# Nanobody mutations at the surface of a bacterial DUF5675 protein

The starting design is a nanobody (VHH) that sits against several strands and an adjoining loop of its target, a bacterial DUF5675 domain-containing protein.

Target sequence: MDYRLLRINSQLDYSMGAMFTVTTNVHDPGPVIQVRHLCYTLEDEFREVKVRKETRISSGTYELKLRTEGLLNSRYQLRFNDIHEGMIWLQNVPNFKWIYLHCGNDDDDTDGCILVGSYLRLNKVLNSRTTYRAIYPGIVENIKSGPTYLEIVDYDTPPTPVT

Starting nanobody: QVQLVESGGGLVQAGGSLRLSCAASESPIIGYVVGWFRQAPGPEREFVATIIIILGLTYYRNSVKGRFTISRDNAKNTVYLQMNNMKPEDTAVYYCAAARLTPYITRESYVYWGQGTQVTVSS

Here is the predicted structure of the unmutated complex.
Amino acid sequence: MDYRLLRINSQLDYSMGAMFTVTTNVHDPGPVIQVRHLCYTLEDEFREVKVRKETRISSGTYELKLRTEGLLNSRYQLRFNDIHEGMIWLQNVPNFKWIYLHCGNDDDDTDGCILVGSYLRLNKVLNSRTTYRAIYPGIVENIKSGPTYLEIVDYDTPPTPVT
Amino acid sequence: QVQLVESGGGLVQAGGSLRLSCAASESPIIGYVVGWFRQAPGPEREFVATIIIILGLTYYRNSVKGRFTISRDNAKNTVYLQMNNMKPEDTAVYYCAAARLTPYITRESYVYWGQGTQVTVSS
């Protein structure tokens, strides 16, 4: 199963989106299409040139894997000890190393990460911890079952920063 | 109410190519799933290809995979069907159709239809 992140609203200092799964059957009498909303997302803003801690990742298709090393993994092992099996880690992100799907309200110092929540407010996603707990087991099961991808699609119109 | 107008039909030799356009008006297509269906003499309309506009996701009838490509241009509010390596069995009236994007979409969800454009592939 593959995931889609649609970026829908961009401001000078953040980007908001929504994450979905889509399943389809095009056999006769088809088509049958099912679209399931999983969560809302928050990212850093768009910039043409990366600025550390202030830049969202490029749109594109990224494989998801589990990473079981590092300080954030250890923090999540403690916080979510009943479900945690590693950080959901985006592969081969240009100009970034450690890009994760994770909780939005935490003070993390990794730039470009994707924060999840069930409610949008101005520059925040809310209910982030509960939302993360709800979506995490399904994503991990898919990763363990085979190659799993997140496609990020730009529908927003980012404001142009003044140089 | 989205309104759809097809164009680009015509006569083409087998192995040739043709590009159909589906121009939408009265509503932006971003909120729709748009597809192409075709009807030859006799049978009911046959699904050809569809695209979820906002996501850019495309799906094809097996018999046209690798030969046909559905695409969109949101700025022009238009959907295209590029048809390559055409065969006589592709001869039909081609219809553009749209469904509102909802969590569950079936063939019956496509309720907005163009008037159709004839495509004829000669041997």

Every structure and outcome here comes from a model's prediction, and none from an experiment. Residues are numbered sequentially along each chain, with no antibody scheme.

The binder's CDR3 loop makes backbone-to-backbone hydrogen bonds from P103, I105 and R107 to target V35, I33 and P31. In CDR2, I54 and L55 rest on target L6, L57 on target R4 and V22, and Y59 on target T24 and V26. I30 in CDR1 touches target Y155. From the framework, F47 meets target V26 and P31, and R61 forms a salt bridge with target D28.

Each variant is built on and compared with the reference, the best design so far.

## L57R and T106W

What happens with arginine in CDR2 and tryptophan in CDR3?

Predicted affinity falls sharply, and the starting design remains the reference. L57 lies against target R4 and V22, and T106 grazes target P31, but the variant cannot be placed with confidence. Repulsion from target R4 or the bulk of tryptophan could be responsible.

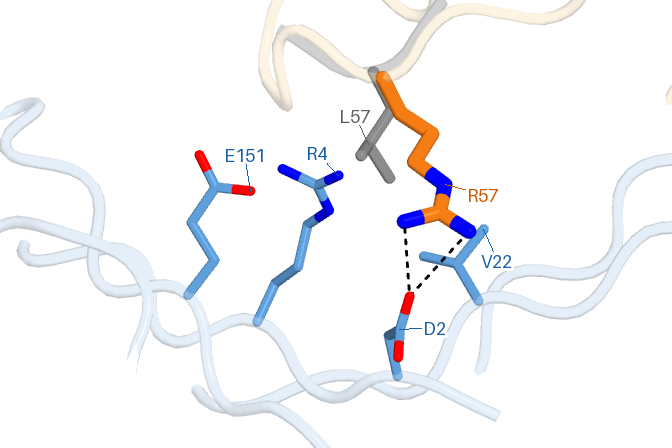
L57R beside target D2, R4, V22 and E151, with the old side chain gray, the new one orange and target residues blue. Here and below, any dashes link polar atoms that lie close in one sampled model; some don't hold up in repeat predictions, and the text doesn't count them.

## I54V and L57N

How does CDR2 respond to a smaller side chain and a polar one?

The variant is predicted to bind better and becomes the reference. V54 keeps isoleucine's contact with target L6, while N57 trades leucine's packing for a hydrogen bond to target R4. An amide may suit this charged patch, although neither mutation is tested alone.

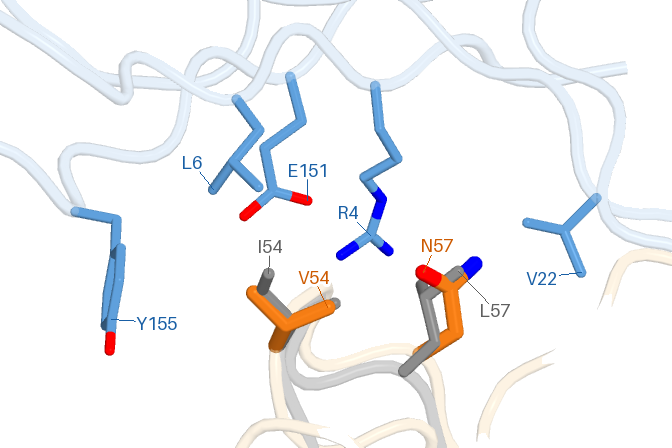
L57N and I54V with target R4, L6, V22, E151 and Y155.

## I52F and P103V

What follows from adding a ring to CDR2 and replacing the CDR3 proline?

By the model, this variant is far less likely to bind, so it is dropped. In the reference, I52 touches target V22 and the P103 backbone bonds to target V35. No reliable arrangement emerges for the variant, so crowding by phenylalanine and loosening of CDR3 are only possibilities.

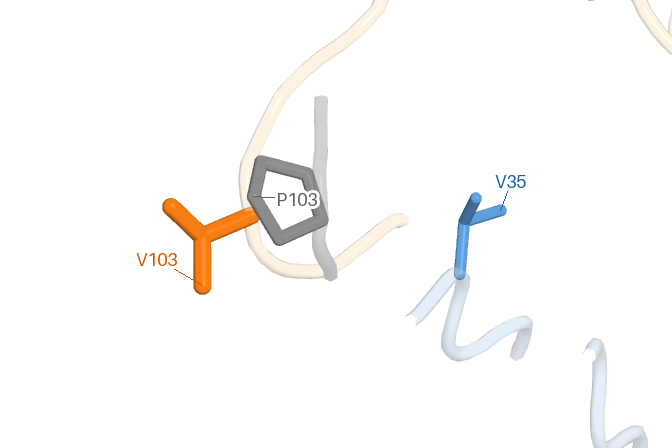
P103V near target V35, with the variant laid onto the reference's pose.

## G56N and R107Y

What if a CDR2 glycine becomes asparagine and a CDR3 arginine becomes tyrosine?

The pair is predicted to improve binding, and both are carried forward. Position 56 exchanges a faint contact with target R4 for one with target E151. R107's hydrogen bonds to the backbone of target P29 and P31 give way to Y107 lying against target P29 and G30. Binder F47 gains backbone hydrogen bonds to target D28 and P29. A flat ring may fit this proline-glycine loop well, but N56 could also contribute.

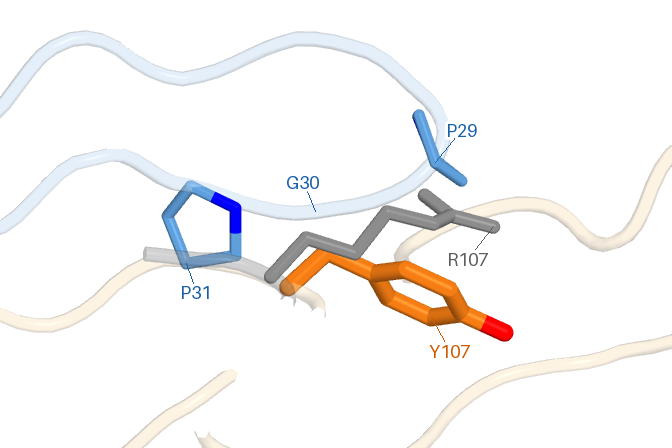
R107Y with target P29, G30 and P31.

## Y59E and L101F

How do an acid in CDR2 and a phenylalanine in CDR3 compare with the reference?

Predicted affinity is about the same, and neither is kept. Y59 hydrogen-bonds to target D2 and touches V22 and T24, whereas E59 rests on target T24 and V26. F101 packs against target V35, which leucine only brushes. Binder E44 and E46 also come near the like-charged target D28, so gains and losses may cancel.

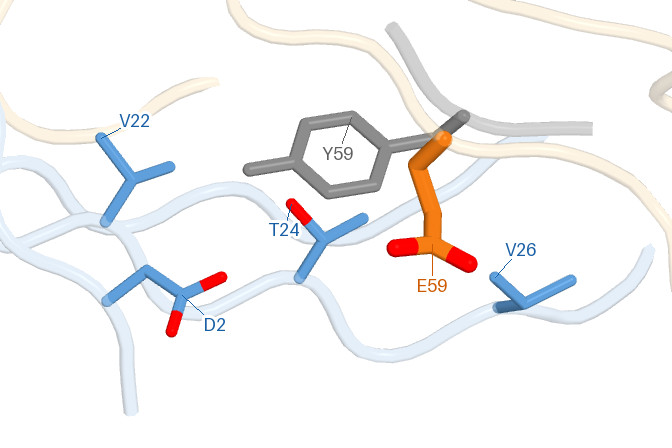
Y59E with target D2, V22, T24 and V26.

## T106V

What does swapping a hydroxyl for a methyl do in CDR3?

This variant is predicted to bind more tightly and becomes the reference. T106 only skims target P31 and V32, while V106 settles against V32. Valine keeps threonine's branched shape and probably makes a better partner for this nonpolar neighbour. Binder T50 and Y59 gain contact with target P31, and I105 packs against target I33, although N57 loses its bond to target R4.

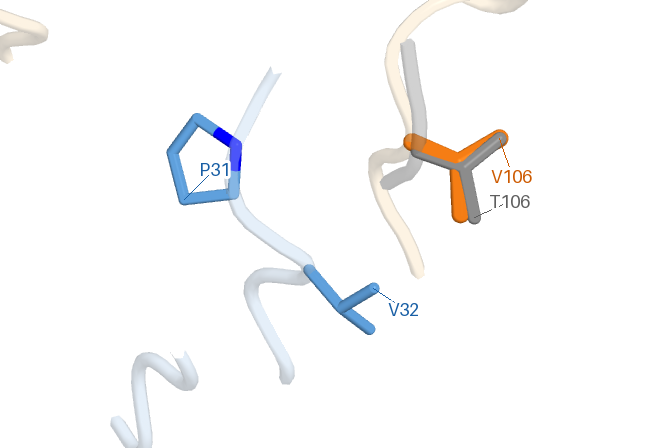
T106V with target P31 and V32.

## I30T and L55Q

What is the effect of polar replacements in CDR1 and CDR2?

They are predicted to impair binding severely and are discarded. In the reference, binder I30 meets target Y155, and L55 nestles among target R4, L6 and F20. The variant has no dependable modelled placement, but lost hydrophobic packing at either site is a plausible cause.

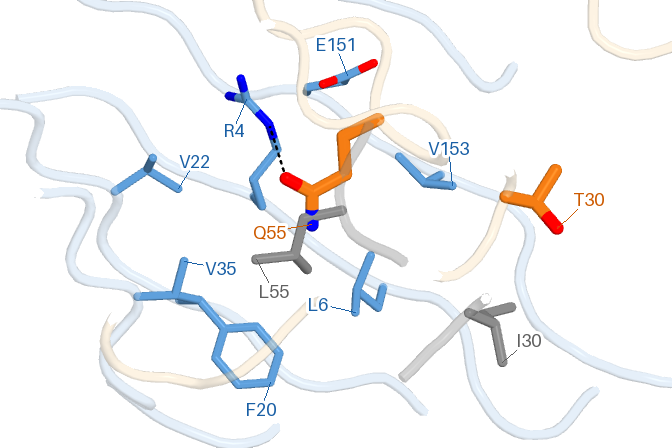
L55Q and I30T, with target residues including R4, L6, F20 and V22.

## P103A and V106I

How does CDR3 take an alanine and a slightly longer branched side chain?

Predicted binding is essentially unchanged, and the reference stays. A103 retains proline's backbone bond to target V35, and I106 touches target V32 as valine does. The proline ring therefore appears dispensable, at least in this pairing.

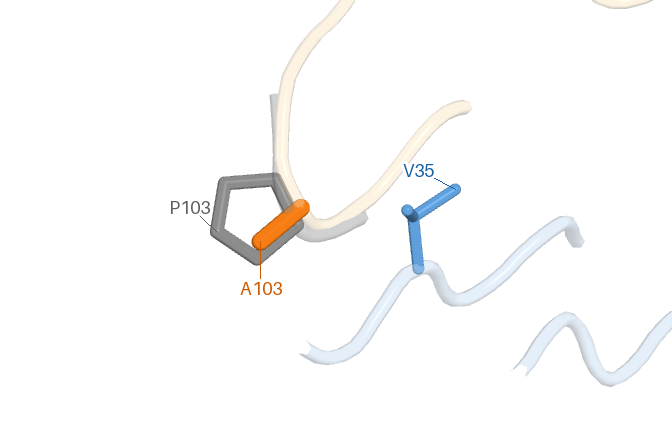
P103A beside target V35.

## L55W and Y107I

What if CDR2 gains an aromatic residue while CDR3 gives one up?

The variant is predicted to bind much more weakly and is set aside. W55 reaches target V22, V35 and V153 but lacks leucine's contact with target L6 and its backbone bond to target R4. I107 touches target P29 without covering G30, and binder F47 loses its backbone bond to P29. Either change of shape could spoil the fit.

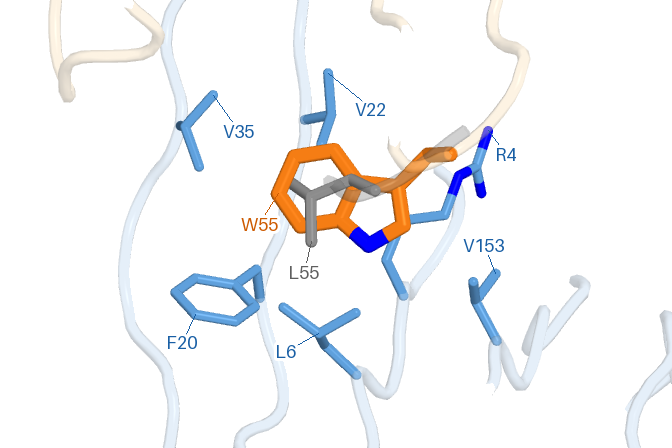
L55W among target R4, L6, F20, V22, V35 and V153.

## N57L and Y107R

What happens when these CDR2 and CDR3 positions return to their starting residues?

Predicted affinity falls steeply, so N57 and Y107 stay. Leucine cannot make the hydrogen bond that N57 now forms with target D2. R107 bonds to the backbone of target P29 but leaves G30, and binder F47 loses its backbone bond to P29. This supports the asparagine and tyrosine as a pair without separating their contributions.

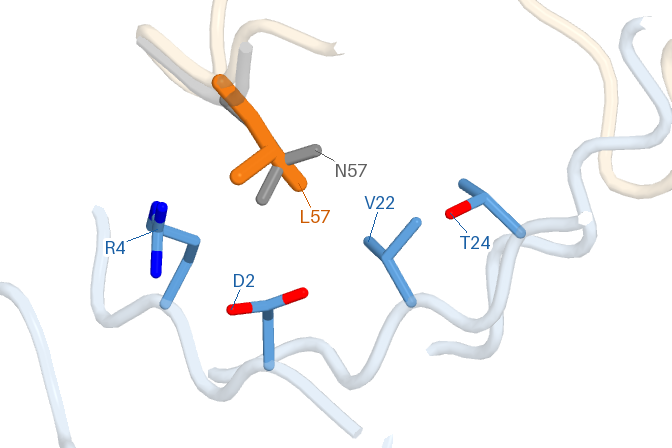
N57L with target D2, R4, V22 and T24.

## Y59W

How does a larger ring fare at this CDR2 position?

Alone, it is predicted to make binding far worse, and tyrosine is retained. Y59 spans target T24 and P31, whereas W59 lies on target V22, T24 and I33. Binder T50, I52 and I105 lose their packing against target P31, V22 and I33 respectively, suggesting that tryptophan displaces its neighbours.

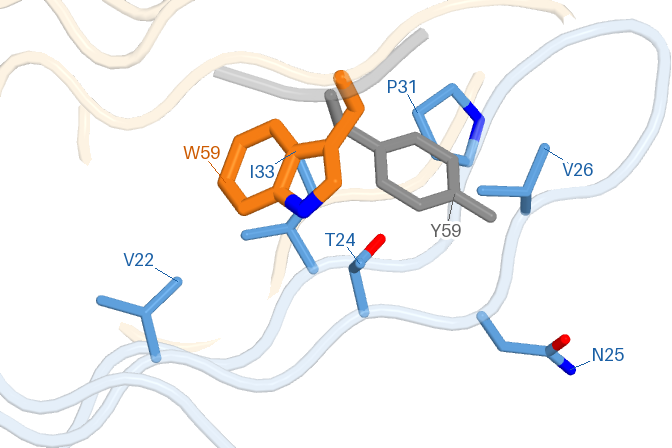
Y59W with target V22, T24, N25, V26, P31 and I33.

## Y59L and P103L

What comes of placing leucine in both CDR2 and CDR3?

The model makes this variant less likely to bind, and the reference holds. L103 preserves the backbone bond to target V35. L59 keeps tyrosine's partners and adds target V26, but binder T50 parts from target P31. The contacts point toward position 59, without clearing position 103.

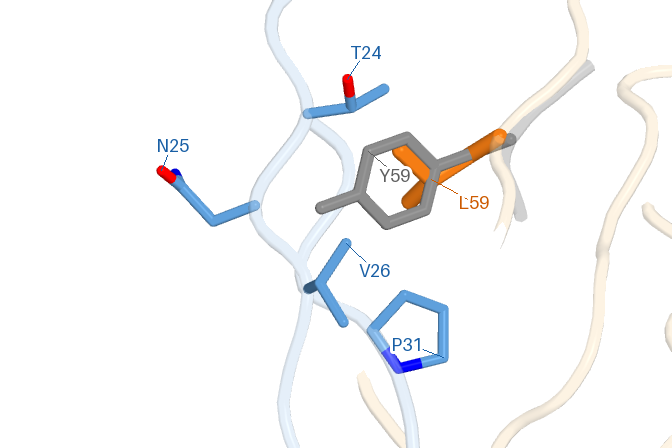
Y59L with target T24, N25, V26 and P31.

## N56T and Y59F

What do threonine and phenylalanine do together in CDR2?

They are predicted to impair binding and are not adopted. T56 keeps the hydrogen bond that N56 now makes to target E151 and also touches target V153. F59 leaves target P31 for V22 and I33, while binder T50 loses target P31 and N57 loses its bond to target D2. Tyrosine's hydroxyl may help position the ring, though T56 could share responsibility.

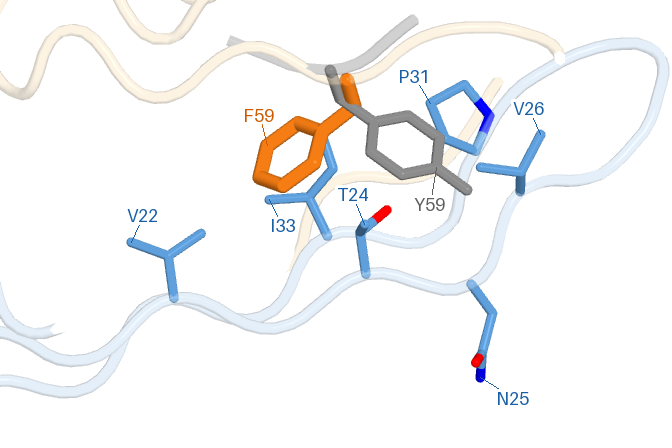
Y59F with target V22, T24, N25, V26, P31 and I33.

## Y59L

What does this CDR2 leucine do by itself?

Predicted affinity falls, so Y59 stays, and P103L is not needed to explain the earlier decline. L59 again touches target T24, V26 and P31, but binder F47, T50 and I105 lose packing against target G30, P31 and I33 respectively. Tyrosine seems to support the surrounding interface better.

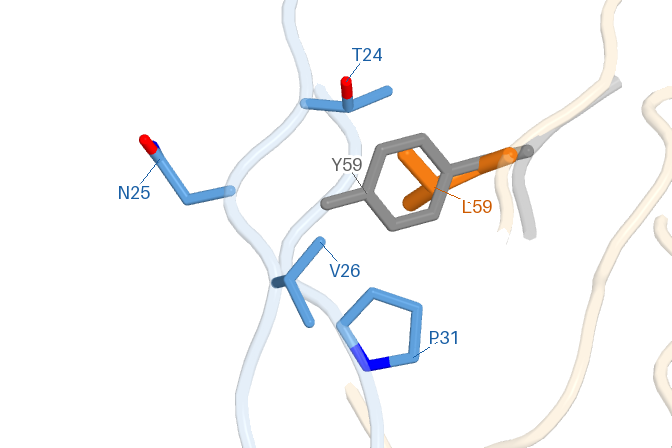
The single mutation Y59L beside target T24, N25, V26 and P31.

## N56K and P103S

How does a lysine in CDR2 combine with a serine in CDR3?

The variant is predicted to bind more weakly and is dropped. K56 rests on target V153 and gives up asparagine's hydrogen bond to target E151, with no salt bridge in its place. S103 keeps the backbone bond to target V35. The missing bond or a more flexible CDR3 could explain the result.

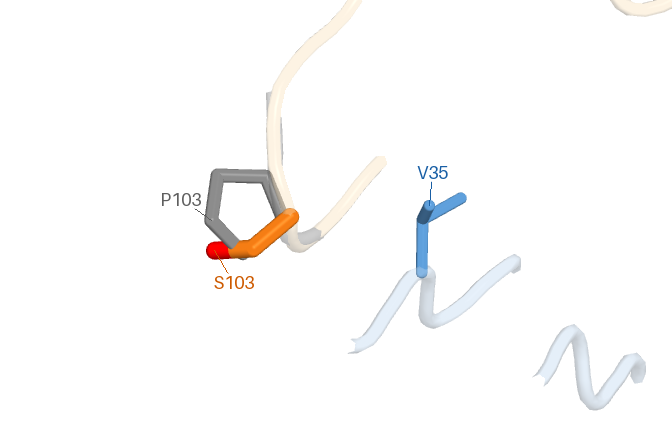
P103S beside target V35.

## L55Y and Y59R

What happens with a new tyrosine and an arginine in CDR2?

Binding is predicted to be far worse, leaving the reference unchanged. L55 sits among target R4, L6 and F20, and Y59 against target T24 and P31, but the variant's placement is too uncertain to compare contacts. Extra bulk at 55 or a long, charged chain at 59 may be disruptive.

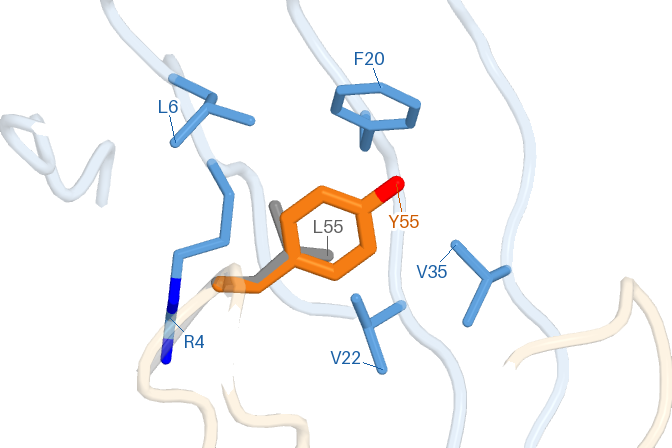
L55Y near target R4, L6, F20, V22 and V35, with the variant laid onto the reference's pose.

## The final design: I54V, G56N, L57N, T106V and R107Y

The best design overall is the reference established by T106V. It has a confidently modelled interface and is predicted to bind far better than the starting nanobody.

Final sequence: QVQLVESGGGLVQAGGSLRLSCAASESPIIGYVVGWFRQAPGPEREFVATIIIVLNNTYYRNSVKGRFTISRDNAKNTVYLQMNNMKPEDTAVYYCAAARLTPYIVYESYVYWGQGTQVTVSS

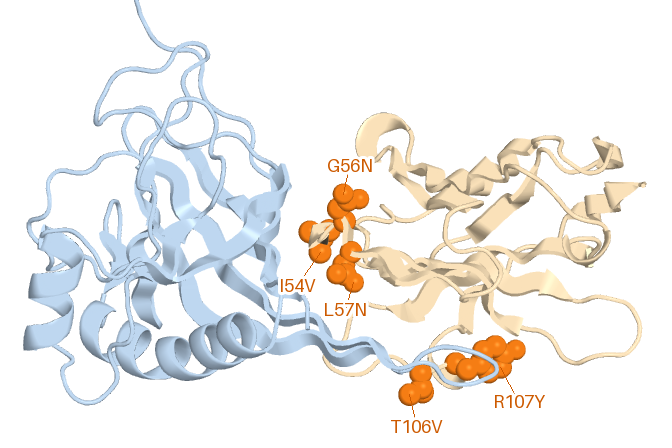
The whole final complex, with the target pale blue, the binder pale orange and side chains that differ from the start as orange spheres.

## What this target wants from a binder

The predictions favor a CDR3 whose backbone pairs with target V35 and I33 through positions 103 and 105. They also favor a branched hydrophobic residue at 106 against target V32, and designs with tyrosine at 107 over target P29 and G30. Framework F47 and R61 hold the same target loop.

In CDR2, the favored designs put aliphatic residues at 54 and 55 against target L6, with L55 also reaching target F20. Asparagines at 56 and 57 hydrogen-bond to target E151 and D2. At 59, tyrosine across target T24 and P31 outperforms leucine and especially tryptophan, although glutamate paired with L101F is neutral in an earlier reference.

On the less certain evidence of paired mutations, the predictions discourage aromatic bulk at binder positions 52, 55 and 106, polar residues at 30 and 55, and positive charge at 56, 57 and 59. They tend to favor side chains that fit their own patch while leaving neighbouring contacts intact.